Scientist: The target is a PadR family transcriptional regulator from Xanthomonas: MSRIEMAILLRLASSKERMIPSTIGYCLIGSGDIVPRREKPNALGAALMVVRPLHHLERMKMIDYWDREGEQRGYAITQTGRHALLSLEANPVGGTQS

The starting design is an 85-residue minibinder: MTLRELIEALIRDLRRFYAEPSPGRREAIRRSARRLVAALRAEGHDDAADVVEFHFVDSRYSDEEFRRASGTPEEQADDIRREVL

In silico complex, binder last:
């Protein structure tokens, strides 16, 4: 799991609400986990910067995308994603630690 | 139409909308974006297609929020081109 994917999982795990790709992108820019190509990123650019790691996490079932009538759409962390974070916190060097 | 031509069509619609917002001009953006999404998927750019569709077609932004969130039409074009061209 990449550093960016871990940052996405951490952000989603701490959120009470689902987050759309642009919001996730803005959050990672603000935390310094990704560096924007222009000084003032916009929603489209922010979303494009994170769409590939989001799709990879989704394929791994660590996040899912839900659409709710009358409320925010977006990604949320799954139990698989939460377990992956707990495993990393218990063993932060990628499992090669003695 | 090529991806380049479809992106240019979207930019043209964005410029018109930014100059004078209206429901008709907003809908024109949705139409040109749908054509671009279809072409992106046909060429295997599903990641970019999902973002374009979410941002331009399925957005729940008001017109003011959309302009504020989106940046300039030129910036949006550059972002899309970098992903797919």
């Amino acid at each position: 799991m990449s550093r960016i994917e871990m940052a996405i999982l951490l952000r989603l795990a701490s959120s009470k609400e689902r987050m759309i790709p642009s919001t996730i992108g803005y959050c990672l820019i603000g935390s310094g986990d990704i560096v924007p190509r222009r000084e003032k990123p916009n929603a489209l650019g922010a979303a494009l910067m994170v769409v590939r790691p989001l799709h990879h996490l989704e394929r791994m079932k660590m996040i899912d995308y839900w659409d709710r009538e009358g409320e925010q759409r977006g990604y949320a962390i799954t139990q698989t994603g939460r377990h992956a974070l707990l495993s990393l916190e218990a063993n932060p060097v990628g499992g090669t630690q003695s | 139409m090529t991806l380049r031509e479809l992106i240019e069509a979207l930019i043209r619609d964005l410029r018109r909308f930014y100059a004078e917002p209206s429901p008709g001009r907003r809908e024109a953006i949705r139409r040109s974006a749908r054509r671009l999404v279809a072409a992106l998927r046909a060429e295997g750019h599903d990641d970019a297609a999902d973002v374009v569709e979410f941002h331009f077609v399925d957005s729940r932004y008001s017109d003011e929020e959309f302009r504020r969130a989106s940046g300039t039409p030129e910036e949006q074009a550059d972002d899309i081109r970098r992903e797919v061209l």

What does the site look like?

Colleague: The binder's third and fifth helices cover a hydrophobic patch formed by target Leu44, Ala47, Leu48 and Val51. Around it lie target Arg37, Arg38, Arg52 and Arg73. The structures and the effect of every change are computed predictions, not measurements. Each mutant is compared with the reference, the best design so far.

Scientist: Say whether Val51Glu raises binding.

Colleague: It doesn't; predicted binding falls sharply. Binder Val51, in helix 3, rests against target Ala47, Leu48 and Val51. The mutant has no reliable pose, probably because burying a charge there is costly.

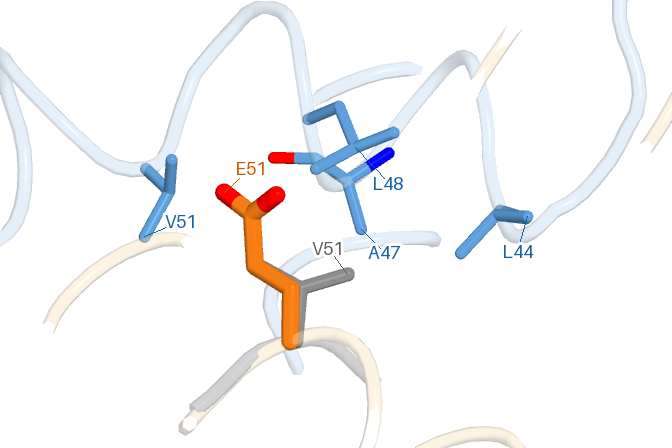
Val51Glu overlaid on the reference pose, with the old side chain gray, the new one orange, and target Leu44, Ala47, Leu48 and Val51 blue. Here and below, any dashes link polar atoms that lie close in one sampled model; the description keeps to bonds found in a majority of the models.

Scientist: What does Ser59Arg do to the strength of the complex?

Colleague: Weakens it greatly, in the prediction. This loop serine only grazes target Arg73. Another arginine might repel it, but no dependable complex emerges to confirm that.

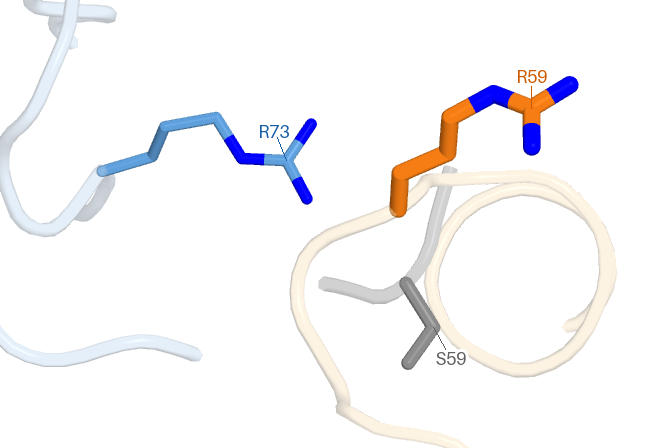
Ser59Arg overlaid on the reference pose, with target Arg73.

Scientist: How does Arg60Gln/Ser70Leu look for binding?

Colleague: Poor; modelled binding deteriorates. The binder's loop residue Arg60 forms a salt bridge with target Asp67 and a hydrogen bond to target Glu71's backbone. Glutamine loses both, while still touching target Arg73. Position 70, in helix 4, keeps its backbone bond to target Asn42. That points toward position 60, though neither change is isolated.

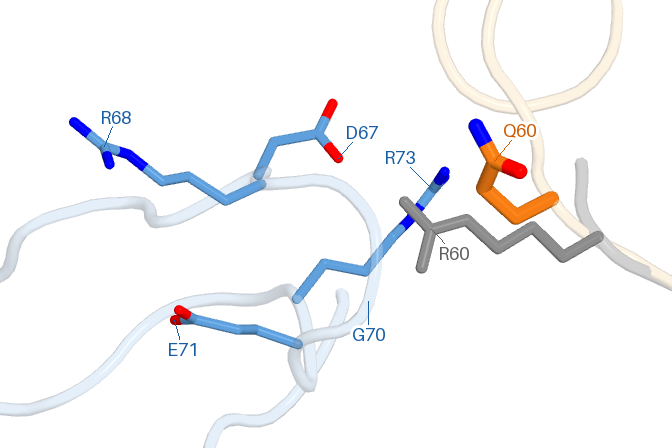
Arg60Gln with target Asp67, Arg68, Gly70, Glu71 and Arg73.

Scientist: Before I put Gly71Thr on the order sheet, does it hurt binding?

Colleague: Yes, binding is expected to suffer badly. The glycine hardly reaches target Asn42, yet the mutant cannot be placed confidently. Perhaps this loop needs a backbone shape that glycine allows.

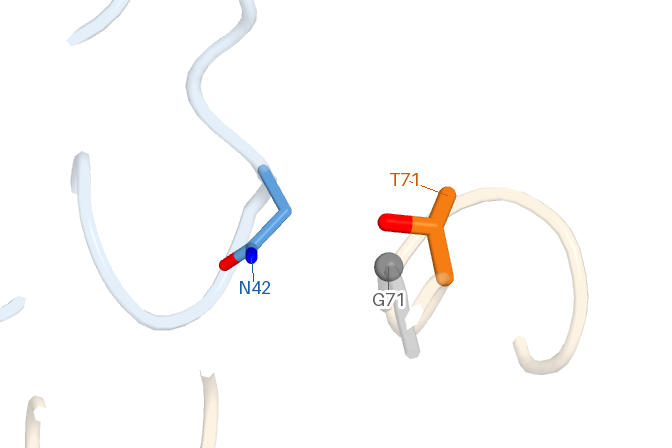
Gly71Thr overlaid on the reference pose, with target Asn42.

Scientist: Would the binder bind better or worse after Phe54Leu?

Colleague: Far better, by prediction. In helix 3, phenylalanine lies against target Ile20 and Arg73, whereas leucine meets Ile20 and Pro21. The smaller, flexible side chain may fit that nonpolar pair more comfortably. This becomes the reference.

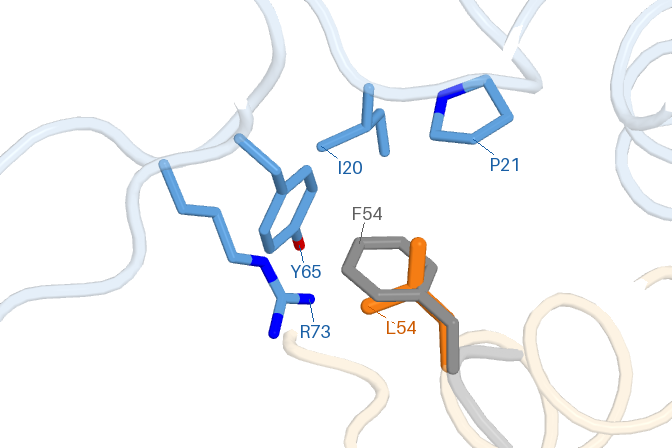
Phe54Leu with target Ile20, Pro21, Tyr65 and Arg73.

Scientist: Tighter or looser after Asp50Asn/Leu54Arg?

Colleague: Much looser, as modelled. Binder Asn50 loses aspartate's hydrogen bond to target His55, and Arg54 leaves target Ile20 and Pro21 for Tyr65. Binder Asp47 also loses its salt bridge to target Arg52, although binder Asp79 now touches target Gly45. Either helix 3 change could be responsible.

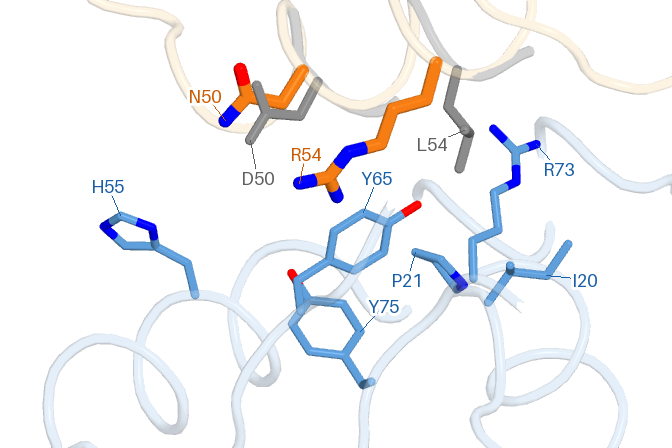
Asp50Asn/Leu54Arg with target Ile20, Pro21, His55, Tyr65, Arg73 and Tyr75.

Scientist: Say whether Glu83Asp raises binding.

Colleague: It doesn't; computed binding drops steeply. This helix 5 position stays against target Leu48 and gains a salt bridge to target Arg37, while binder Leu54 loses target Ile20. Those contacts don't readily explain so large a drop.

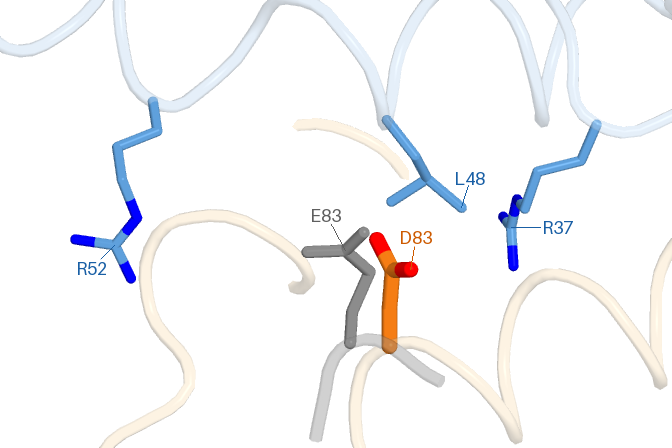
Glu83Asp with target Arg37, Leu48 and Arg52.

Scientist: What does Arg82Glu/Glu83Trp do to the complex?

Colleague: It is predicted to weaken it severely. Binder Arg82 sits near the like charges of target Arg37 and Arg38, but glutamate forms no salt bridge and merely brushes Arg37. Tryptophan extends position 83's contact from target Leu48 to Val51 and Arg52, while binder Leu54 loses target Ile20. The added bulk may shift the binder, but the two effects cannot be separated.

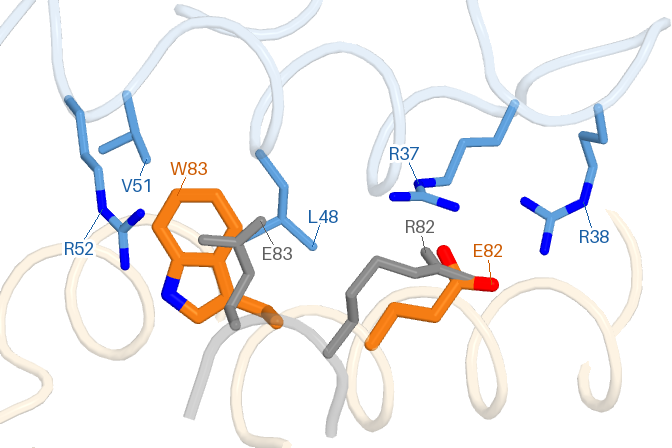
Arg82Glu/Glu83Trp with target Arg37, Arg38, Leu48, Val51 and Arg52.

Scientist: How does Arg60Gly look?

Colleague: Very poor; predicted binding deteriorates greatly, with no trustworthy pose. Glycine removes the side chain that pairs with target Asp67 and lies along target Arg73, and it may also loosen the loop.

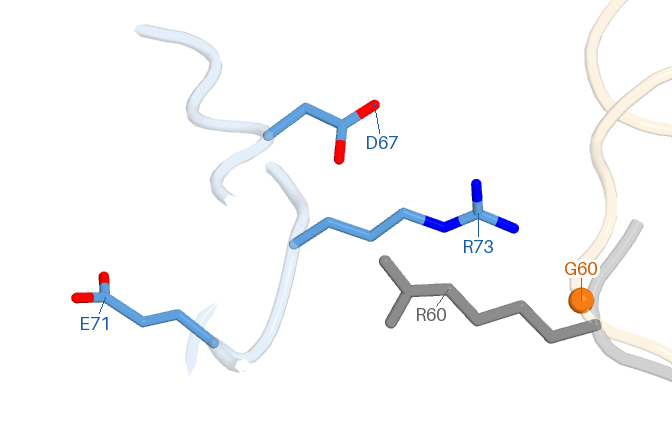
Arg60Gly overlaid on the reference pose, with target Asp67, Glu71 and Arg73.

Scientist: Before I order Asp79Glu, does it hurt binding?

Colleague: Yes, modelled binding suffers heavily. Binder Asp79, in helix 5, makes a salt bridge with target Arg38. Glutamate keeps the charge, yet the binder's placement becomes uncertain, suggesting that side-chain length matters here.

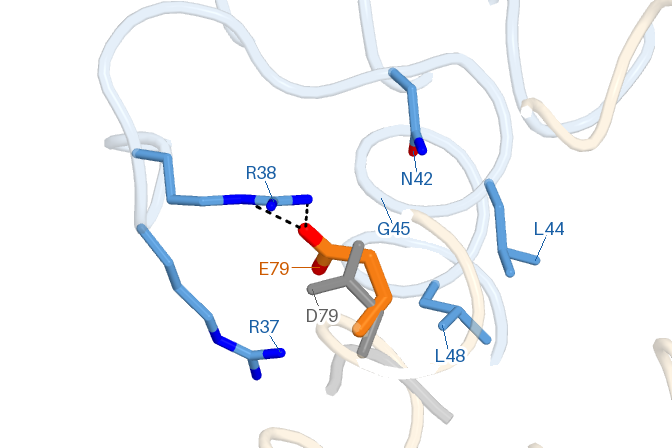
Asp79Glu with target Arg37, Arg38, Asn42, Leu44, Gly45 and Leu48.

Scientist: Better or worse after Tyr61Phe?

Colleague: Neither; binding is expected to be similar. The loop tyrosine only skims target Ala43, and phenylalanine makes no consistent contact, so the hydroxyl seems dispensable. The reference keeps tyrosine.

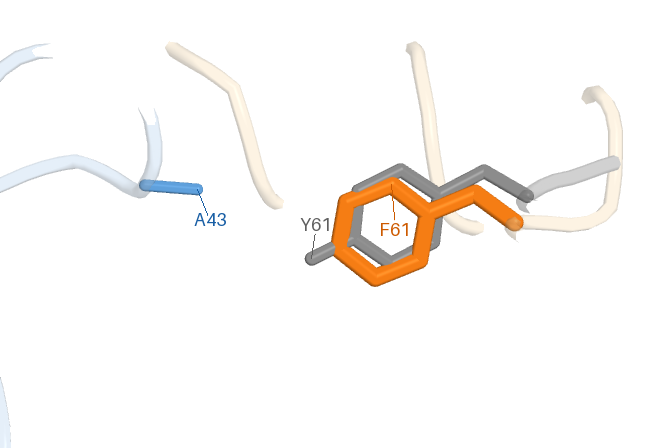
Tyr61Phe with target Ala43.

Scientist: Tighter or looser after Leu54Val/Tyr61His?

Colleague: Far looser, in the prediction, with no convincing pose. Binder Leu54 contacts target Ile20 and Pro21, while Tyr61 scarcely meets target Ala43. That makes valine the likelier cause, though this pair cannot establish it.

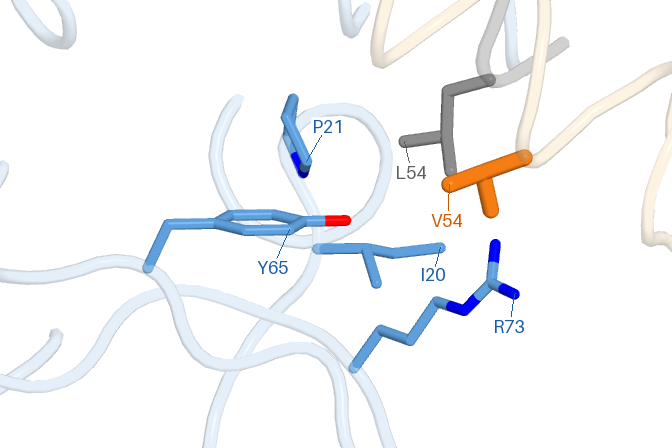
Leu54Val with target Ile20, Pro21, Tyr65 and Arg73.

Scientist: Say whether Asp78Ala raises binding.

Colleague: It doesn't; it lowers predicted binding greatly. Either residue at this helix 5 position only grazes target Arg38, so direct contacts don't explain it. The negative charge might help at a distance.

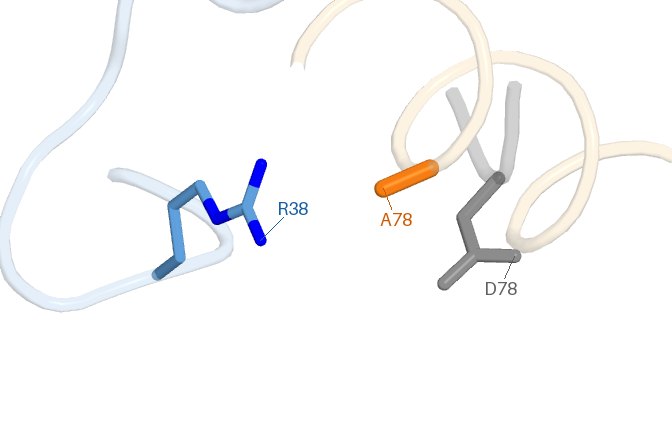
Asp78Ala with target Arg38.

Scientist: What does Tyr61Arg do to the strength of the complex?

Colleague: Strengthens it, as modelled. In place of a glancing contact with target Ala43, arginine makes a hydrogen bond to target Ser22, plausibly thanks to its reach. Binder Ser70 also recovers its backbone bond to target Asn42. The reference now carries Phe54Leu/Tyr61Arg.

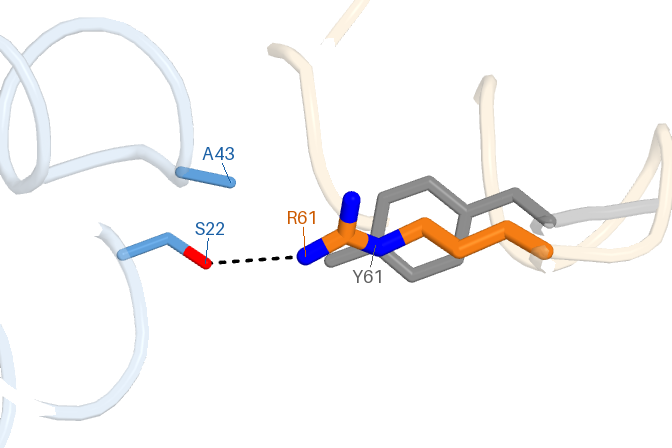
Tyr61Arg with target Ser22 and Ala43.

Scientist: How does Leu54Val look by itself?

Colleague: Poor; computed binding deteriorates sharply. Valine gives up leucine's packing against target Ile20 and Pro21 and hardly touches target Tyr65 and Arg73. It is probably too short, so hydrophobicity alone seems insufficient.

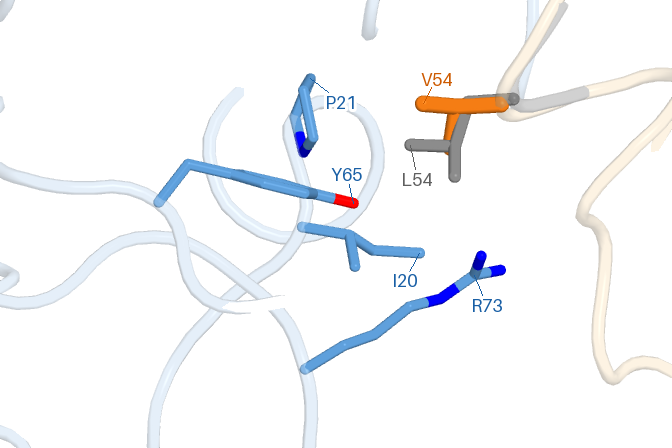
Leu54Val with target Ile20, Pro21, Tyr65 and Arg73.

Scientist: Before Asp50Ala/Glu83Asp goes on the order sheet, does it hurt binding?

Colleague: No, it is actually predicted to help, and it becomes the reference. Binder Ala50 loses the hydrogen bond to target His55. Binder Glu83, in the preceding reference, bridges to target Arg37 and Arg52 and touches Leu48; aspartate keeps only the Arg52 bridge. Binder Leu54 also loses target Ile20. These losses don't explain the gain, though alanine may stabilize helix 3. Glu83Asp alone fares badly in a binder with Asp50 and Tyr61, so its effect may depend on context, and neither change can take sole credit.

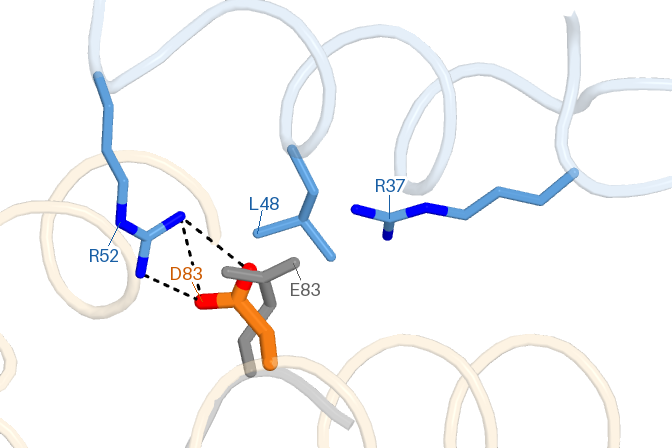
Glu83Asp with target Arg37, Leu48 and Arg52.

Scientist: Which design is best overall?

Colleague: Asp50Ala/Phe54Leu/Tyr61Arg/Glu83Asp, which has a confidently modelled interface and is predicted to bind far better than the start: MTLRELIEALIRDLRRFYAEPSPGRREAIRRSARRLVAALRAEGHDDAAAVVELHFVDSRRSDEEFRRASGTPEEQADDIRRDVL

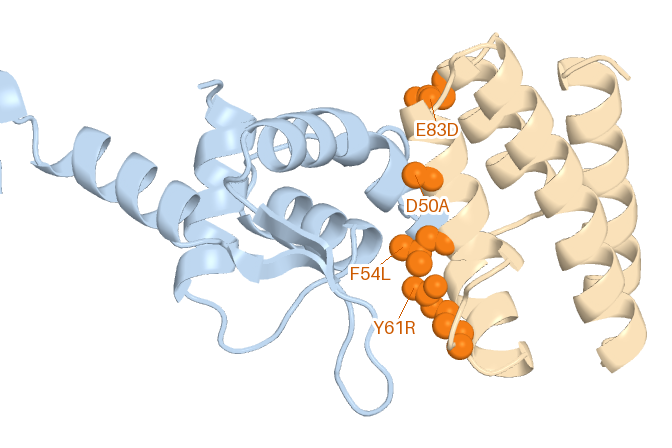
The final complex, with the target pale blue, the binder pale orange and side chains that differ from the start as orange spheres.

Scientist: So what does this target want from a binder?

Colleague: The predictions favor a nonpolar center, with binder Val51 on target Ala47, Leu48 and Val51, and leucine at binder position 54 against target Pro21. Binder His55, Phe56, Gln76 and Ile80 surround target Leu44, though no mutant probes them.

Around that center, they favor well-placed charges. Binder Asp47 and Asp83 pair with target Arg52, and binder Asp79 with target Arg38. In the binder's loop, Arg60 reaches target Asp67 and Arg61 reaches target Ser22. Binder Gly71 and Asp78 are worth keeping despite little contact, while Ala50 and Asp83 are supported only together.

They disfavor a charge at binder position 51, phenylalanine or valine at 54, arginine at 59, removing Arg60 and lengthening Asp79. Extra contacts alone are no assurance of better predicted binding.